The target was the head-to-tail stopper from Sphingobium.

Target sequence: MTNPFASALDAIFHAPGSEAAEHVSVNGQVTRDVRVIRSQGDREAHYGNGPMIMADRRVEIRRSQLPMLQDGDELTIGTITNDEFIPSENLILTGEPMSDTEAMTWVMGYEIRDVSR

Starting minibinder sequence: SKEIRKKIKKIAEEIKKLAKKAKKKVEGKDERKYNMAERILNAIDYILKYDSELDMVNALLGIIMFLMINFPEELEEFKEVKEKVEEILEELLN

The predicted pose of the binder on its target:
Amino acid sequence: MTNPFASALDAIFHAPGSEAAEHVSVNGQVTRDVRVIRSQGDREAHYGNGPMIMADRRVEIRRSQLPMLQDGDELTIGTITNDEFIPSENLILTGEPMSDTEAMTWVMGYEIRDVSR
Amino acid sequence: SKEIRKKIKKIAEEIKKLAKKAKKKVEGKDERKYNMAERILNAIDYILKYDSELDMVNALLGIIMFLMINFPEELEEFKEVKEKVEEILEELLN
């Protein structure tokens, strides 16, 4: 019998609102078939004159798929069409990974890599 | 079976109703919990497409447990539904 928490999390990471991805670590290790959930919101930040609102780009990834995440890791978002991964967007992971209270996922910041160059 | 799938779908609708209630209570107050509830609602629809009734019920059990942890004010309502899910799970394992 599969752990009910793990089963629920698998459903969450495959349902609408989740995305297919490939991960490349700063050390060059490639992990395919990663499922991620992104959020983009505002967060309060302090500058010398008081709080300001900044874009807050976060991605959540199951620790079972990616036990370690590092600043600078590359995360390519795409879709699966006819069993092929079709990339559409490149992200660079930033900062430190944060675990949730269940310790089953990583939440980490990201920047969108400019591919127009 | 058709009968068991009807029970599962009815329970899934009960879970969705409670999750929507919990989502509304945190709207504008706790964005993390609001988004978690939304993800759970989408996951329930995905779970109902599974081929295996046992897989459906096991995943729904995990969904309820996440909801109980994250929305403790609705704990008693989720516990009632959890008991129904556990009854179906026992039926499938026998």

All structures and binding outcomes described here are computed predictions rather than measurements.

## Candidate 1: Y46L/L54N/I69L

With Y46L/L54N/I69L, the design was expected to bind about as well as the starting sequence, which was retained. In binder helix 2, Leu46 covered target Ala11, His14 and Ala15 as the tyrosine had. In helix 3, Leu69 still lay against target Phe5, while Asn54 gave up only a marginal contact with target Met1. Binder Phe66 also lost contact with target Glu102, but the largely preserved hydrophobic packing probably explained the tolerance.

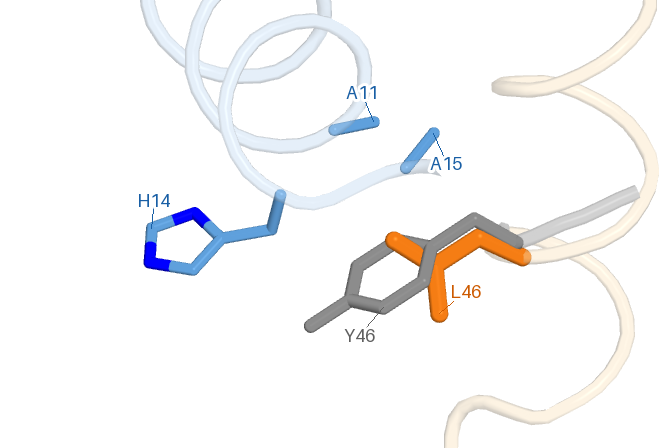
Y46L beside target Ala11, His14 and Ala15, with the old side chain in gray, the new one in orange and target residues in blue. The close-ups each come from a single predicted structure, whose polar contacts are dashed; the description keeps to bonds found in a majority of the models.

## Candidate 2: R32Y/Y46F/N58D

R32Y/Y46F/N58D was expected to be a much weaker binder than the starting design. Asn58, in binder helix 3, had hydrogen-bonded to target Ser7 and the Thr2 backbone while resting against Pro4; aspartate kept only the Ser7 bond. Binder Phe46 lost target Ala11, and binder Leu61, Phe66 and Leu93 also shed contacts, although Tyr32 gained a hydrogen bond to target Asp100. Aspartate lacks the amide donor of asparagine, which may have contributed, but the replacements were not separated.

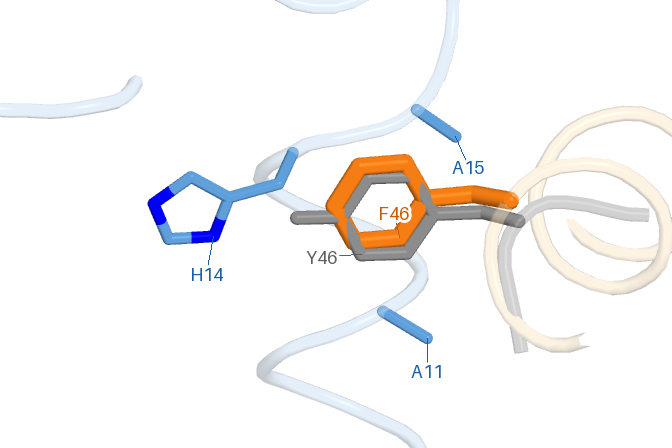
Y46F beside target Ala11, His14 and Ala15.

## Candidate 3: D51M

D51M left the expected binding essentially unchanged and was not carried forward. The aspartate, in a binder loop, had made no consistent contact with the target, whereas the longer, nonpolar methionine reached target Ala11. Binder Phe66 also picked up target Ile12, but the added packing brought no clear predicted benefit.

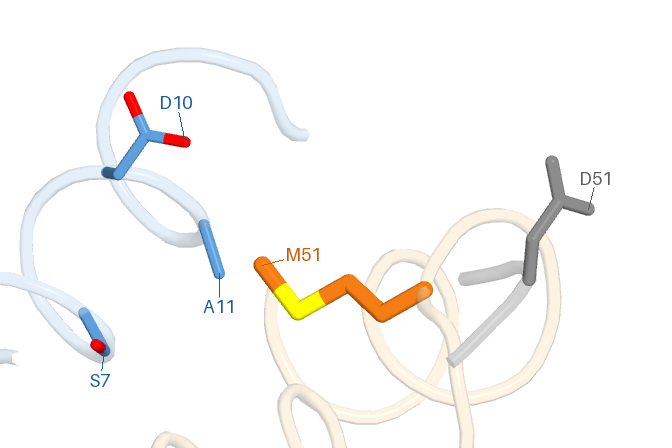
D51M near target Ser7, Asp10 and Ala11, with the old binder superimposed on the new pose.

## Candidate 4: A59L

A59L was expected to make a much weaker binder. Ala59, in binder helix 3, had sat against target Ser7, and with leucine there the binder could not be placed reliably on the target. The site probably had room for a methyl group but not for a larger, branched side chain.

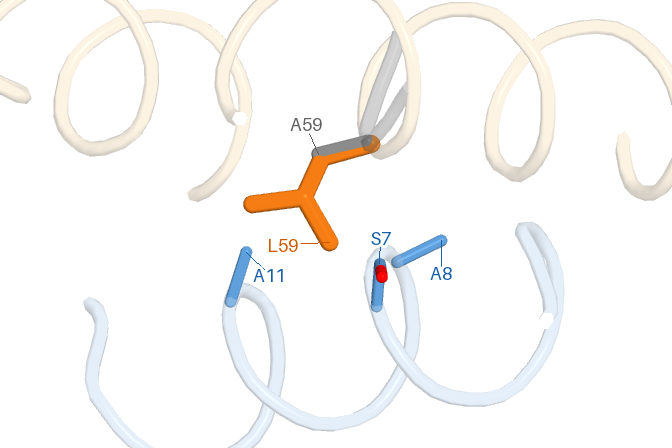
A59L superimposed on the earlier design's pose, near target Ser7, Ala8 and Ala11.

## Candidate 5: I47F/A59S/F66T

A much weaker binder was also expected from I47F/A59S/F66T. The ring of Phe66, in binder helix 3, had spanned target Phe5, Ala8 and Glu102, whereas threonine only grazed Phe5. Binder Ser59 formed a hydrogen bond to target Ser7 as binder Asn58 lost its own, and Phe47 kept the isoleucine's contact with target Ala11. Loss of the aromatic surface at position 66 was one plausible cause, though any of the replacements could have contributed.

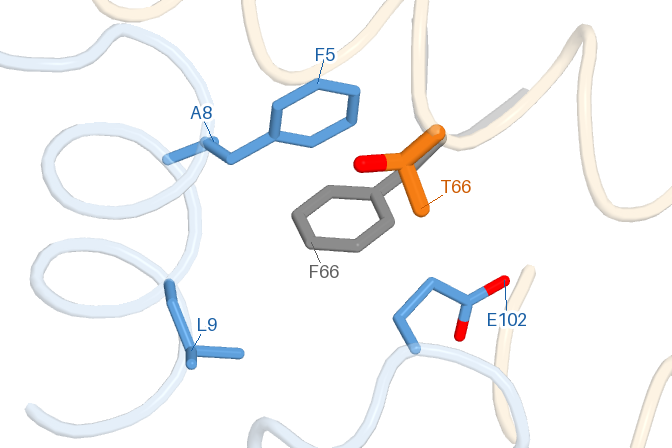
F66T with target Phe5, Ala8, Leu9 and Glu102.

## Candidate 6: M65L

The M65L candidate was expected to be neither a stronger nor a weaker binder, and the starting design stayed in place. Methionine and leucine at this helix 3 position both met target Phe5, suggesting that either medium-sized hydrophobic side chain could cover that ring.

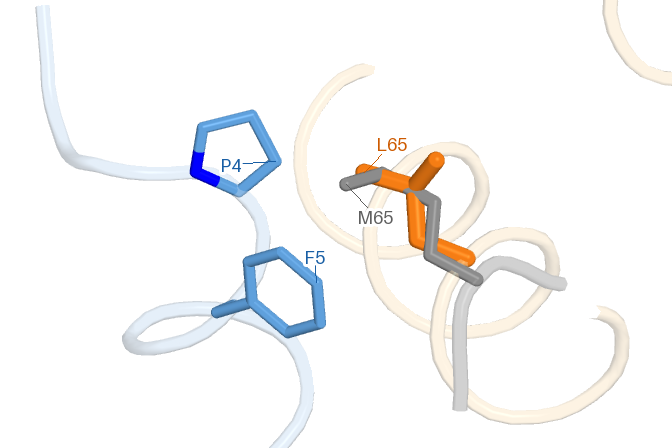
M65L next to target Pro4 and Phe5.

## Candidate 7: L61Q

L61Q made no appreciable difference to expected binding and was not kept. Glutamine, in binder helix 3, rested against target Pro4 as leucine had. Its methylene groups may have supplied all the nonpolar surface that this contact required.

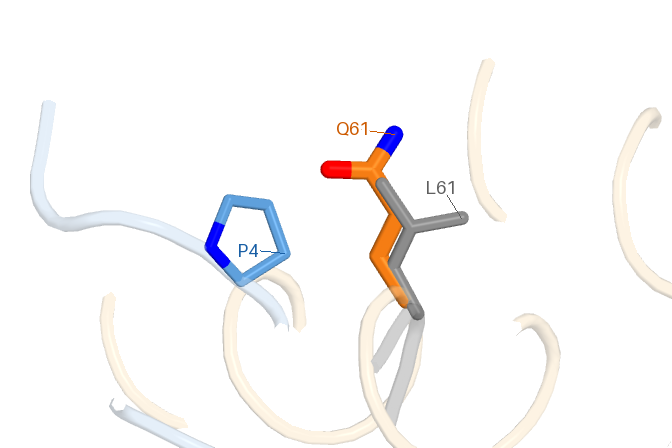
L61Q against target Pro4.

## Candidate 8: Y50L/L61I/I69E

Y50L/L61I/I69E was expected to bind on a par with the starting design, which remained the best design so far. Leu50, in binder helix 2, lost the tyrosine's faint contacts with target Ser7 and Ala11, and Ile61 stayed on target Pro4. Binder Glu69 left target Phe5 and lay against target Glu102, bringing like charges together. Elsewhere, binder Phe66 gained target Ile12 and binder Leu93 lost target Met1. The contacts did not explain why the likely repulsion carried no net penalty.

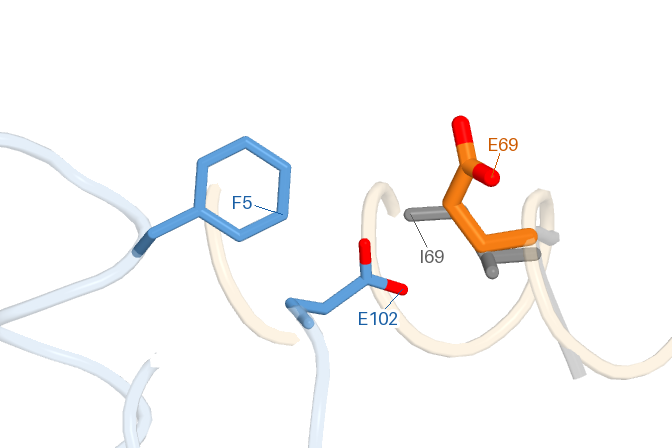
I69E with target Phe5 and Glu102.

## Candidate 9: L61Y

Expected binding was again about the same with L61Y, which was not adopted. Tyrosine preserved the contact with target Pro4, while target Glu102 exchanged its contact with binder Phe66 for a salt bridge to binder Arg32. Together with the glutamine and isoleucine variants, this suggested that position 61 was permissive in both size and polarity.

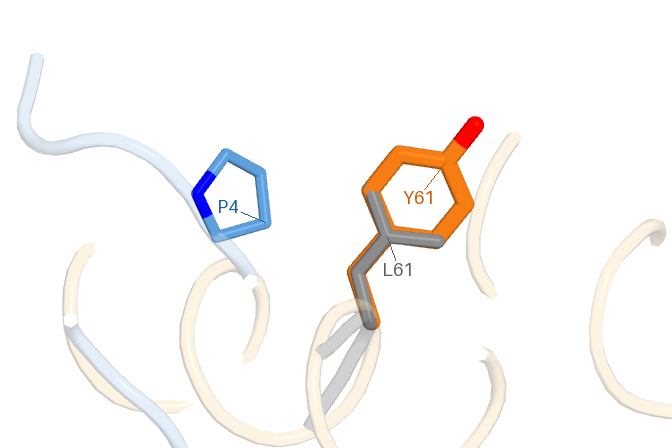
L61Y against target Pro4.

## Candidate 10: I47F

On its own, I47F was expected to give a weaker binder. Both side chains at this helix 2 position contacted target Ala11, so the ring gained no new partner, and Leu93 in binder helix 4 lost target Met1. Phenylalanine may have been too bulky for the site, and may therefore have accounted for part of the decline in candidate 5.

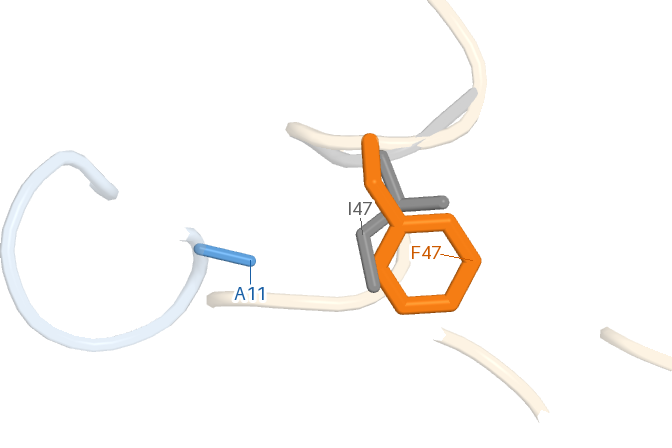
I47F beside target Ala11.

## Candidate 11: G62F

The G62F candidate was expected to be a much weaker binder. Gly62, in binder helix 3, had lightly brushed target Pro4, Phe5 and Ala8, and the phenylalanine variant yielded no dependable model of the complex. The absence of a side chain probably let the helices approach closely, so sparse contacts did not imply space for a ring.

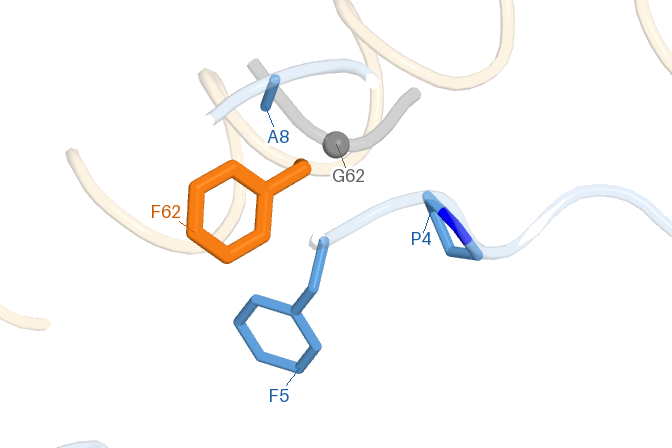
G62F near target Pro4, Phe5 and Ala8.

## Candidate 12: N42W/Y50W/G62A

For N42W/Y50W/G62A, the expectation was a much weaker binder. In binder helix 2, Trp42 traded the asparagine's hydrogen bond to the target Pro16 backbone for packing against target His14, Ala15 and Pro16. Binder Trp50 and Ala62 made firmer contact with target Ser7 and Phe5, respectively. However, the binder shifted, its Arg39 lost a salt bridge to target Glu60, and its Tyr46 left target His14 and Ala15. The combined bulk may have displaced it from a more favorable position.

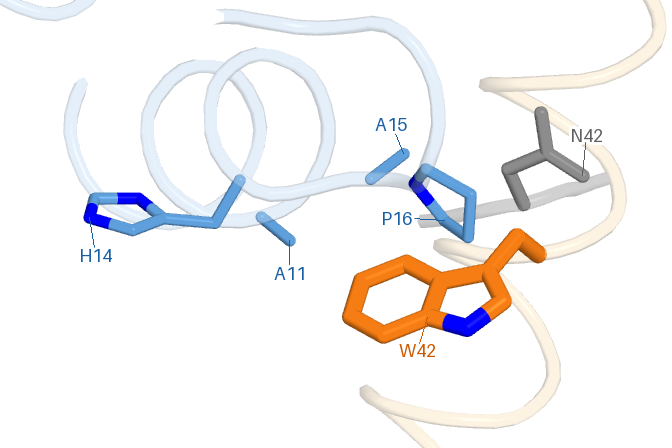
N42W with target Ala11, His14, Ala15 and Pro16.

## Candidate 13: I40D

I40D was expected to be a stronger binder and became the best design so far. Position 40, in binder helix 2, only skimmed target Ile12 before and after, so its own contacts did not explain the gain. Elsewhere in the binder, Arg39 gained a hydrogen bond to target Thr101, Phe66 gained target Ile12 while losing Glu102, and Leu89 took over from Leu93 against target Met1. The aspartate may have acted indirectly, perhaps by orienting the neighboring arginine.

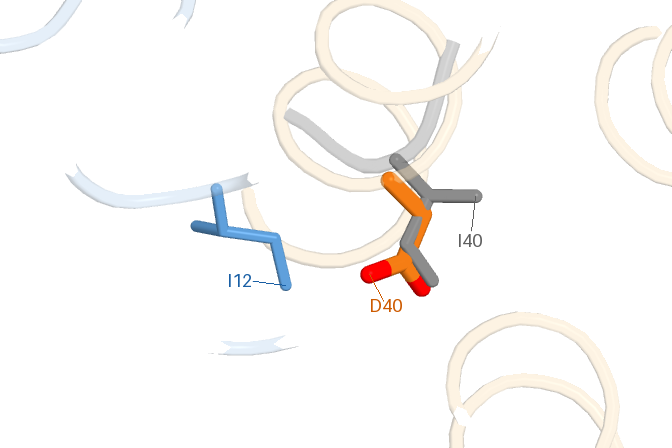
I40D near target Ile12.

## Candidate 14: R39F/Y46F/F66Y

Added to the I40D design, R39F/Y46F/F66Y was expected to produce a weaker binder. Binder Phe39 spread over target Ile12, Gly17, Ile37, Ala45 and Tyr47, but could not reproduce the arginine's bonds to target Glu60 and Thr101. Binder Phe46 lost target Ala15, and Tyr66 exchanged target Ile12 and Thr101 for Tyr47. Binder Arg32 found new partners but lost a salt bridge to target Asp100. The new packing apparently failed to offset these losses, although no single replacement could be blamed.

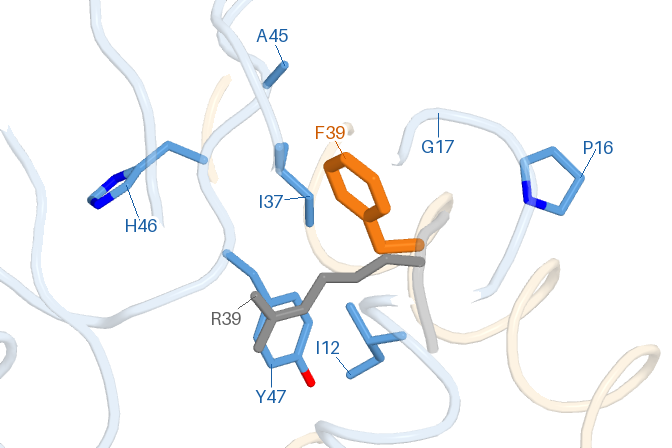
R39F among target residues including Ile12, Gly17, Ile37, Ala45 and Tyr47.

## Candidate 15: A59H

A59H was expected to be a much weaker binder than the best design so far. Histidine kept the contact with target Ser7 and added a hydrogen bond to its backbone. Meanwhile, binder Arg32, Arg39 and Asn58 lost their links to target Asp100, Thr101 and Pro4, respectively. As with leucine, a large side chain at position 59 probably disturbed the fit of the surrounding interface.

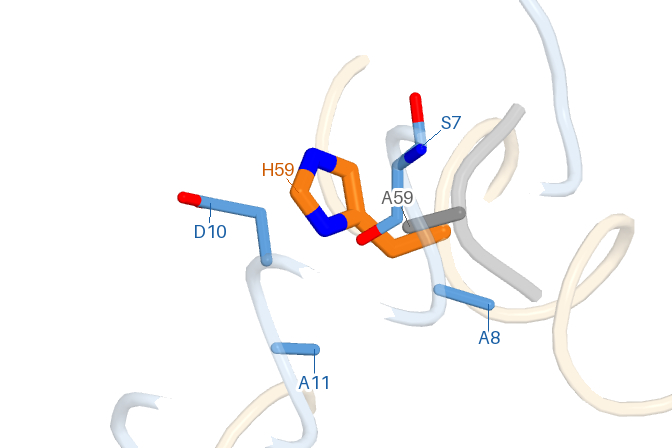
A59H beside target Ser7, Ala8, Asp10 and Ala11.

## Candidate 16: R32E/I63T/F66K

R32E/I63T/F66K was likewise expected to yield a much weaker binder. Reversing the charge at binder position 32 removed the salt bridge to target Asp100. In helix 3, Ile63 had covered target Ala8 and Ile12, but threonine scarcely reached Ala8, and Lys66 retained only target Phe5 from the phenylalanine's broad footprint. The binder moved, and its Arg39, Asn42 and Tyr46 lost contacts too. Both the acid facing an acidic patch and the polar groups facing a hydrophobic surface were plausible causes.

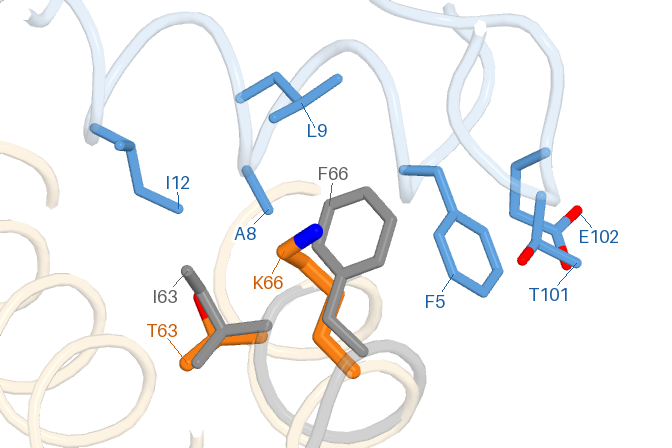
I63T/F66K with target Phe5, Ala8, Leu9, Ile12, Thr101 and Glu102.

## Candidate 17: N35E/N42A/D51M

With N35E/N42A/D51M, the design was expected to be a stronger binder, and these replacements joined I40D in the best design so far. Glu35, in binder helix 2, lightly touched target Gln40 as well as Ser39, which the asparagine had also brushed. Binder Ala42 gave up the hydrogen bond to the target Pro16 backbone, Met51 again reached target Ala11, and binder Arg32 added a salt bridge to target Glu60. Because D51M alone had been neutral in the starting design, the gain probably depended on the other replacements or on the combination.

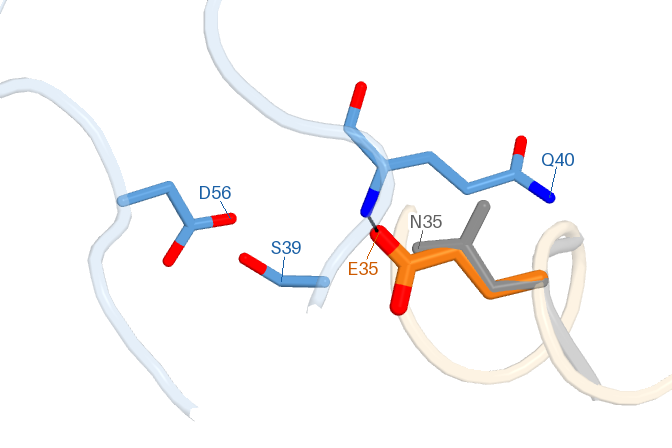
N35E near target Ser39, Gln40 and Asp56.

## Candidate 18: R39V/Y46I/L61Q

Relative to that design, R39V/Y46I/L61Q was expected to be a much weaker binder. No reliable bound arrangement emerged, so new contacts could not be assigned. Valine could not supply the bonds that binder Arg39 had made to target Glu60 and Thr101, and isoleucine may have fitted target Ala11, His14 and Ala15 less well than tyrosine. Since L61Q alone had been tolerated earlier, the helix 2 replacements were the likelier causes.

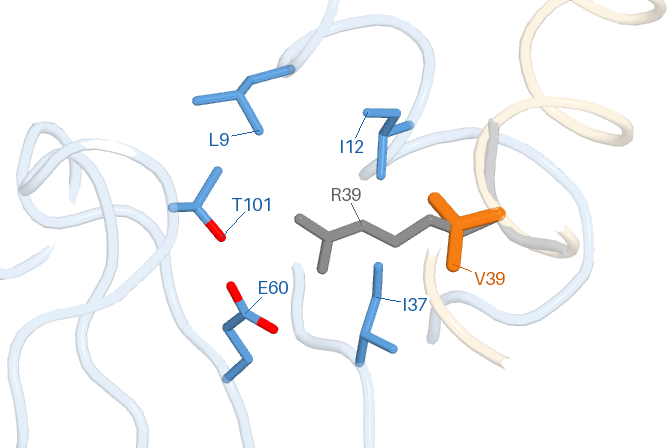
R39V superimposed on the earlier design's pose, with target Leu9, Ile12, Ile37, Glu60 and Thr101.

## Candidate 19: I63F

I63F was expected to make a much weaker binder than the best design so far. The ring kept the isoleucine's contacts with target Ala8 and Ile12 and added Ala11. However, binder Arg32 lost its salt bridges to target Glu60 and Asp100, and binder Arg39 lost its hydrogen bond to target Thr101. Extra bulk against the target helix may have pushed these polar partners out of alignment.

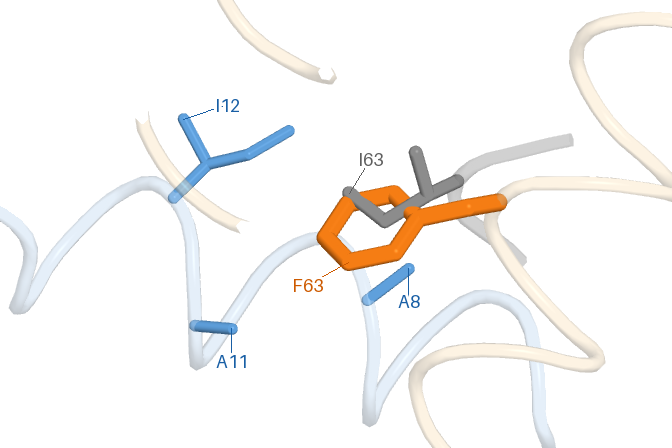
I63F against target Ala8, Ala11 and Ile12.

## Final design and target preferences

The best design overall was candidate 17, which carried N35E/I40D/N42A/D51M. It was expected to be a much stronger binder than the starting design, and its interface was modelled with confidence.

Final sequence: SKEIRKKIKKIAEEIKKLAKKAKKKVEGKDERKYEMAERDLAAIDYILKYMSELDMVNALLGIIMFLMINFPEELEEFKEVKEKVEEILEELLN

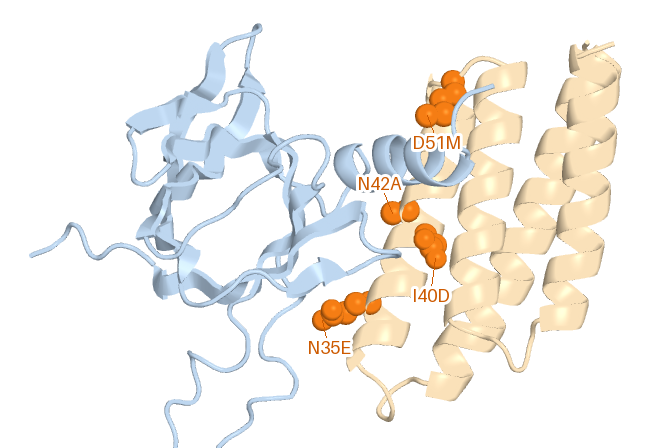
The whole final complex, with the target in pale blue, the binder in pale orange and side chains that differ from the start as orange spheres.

The predictions favored a closely fitted hydrophobic surface against the target helix that bears Phe5, Ala8, Leu9, Ala11 and Ile12. Binder Ile63 and Phe66 formed its center, supported by Ala43, Tyr46, Ile47 and Met51, with Asn58 providing hydrogen bonds to target Thr2 and Ser7. They also favored arginine at binder positions 32 and 39, facing the patch formed by target Glu60, Asp100 and Thr101. Both predicted gains coincided with new bonds from these arginines, although neither arginine was replaced in isolation. Aspartate was preferred to isoleucine at binder position 40, while positions 61, 65 and 69 tolerated the alternatives tried.

The predictions disfavored added bulk where the helices met, preferring alanine at binder position 59, glycine at 62, and isoleucine over phenylalanine at 47 and 63. Combinations that removed either arginine, placed aspartate at 58, or put threonine or lysine at 66 also fared poorly. Overall, they favored small residues at the closest approach, nonpolar side chains around them and positive charge toward the target's acidic patch, over extra contacts that disturbed this arrangement.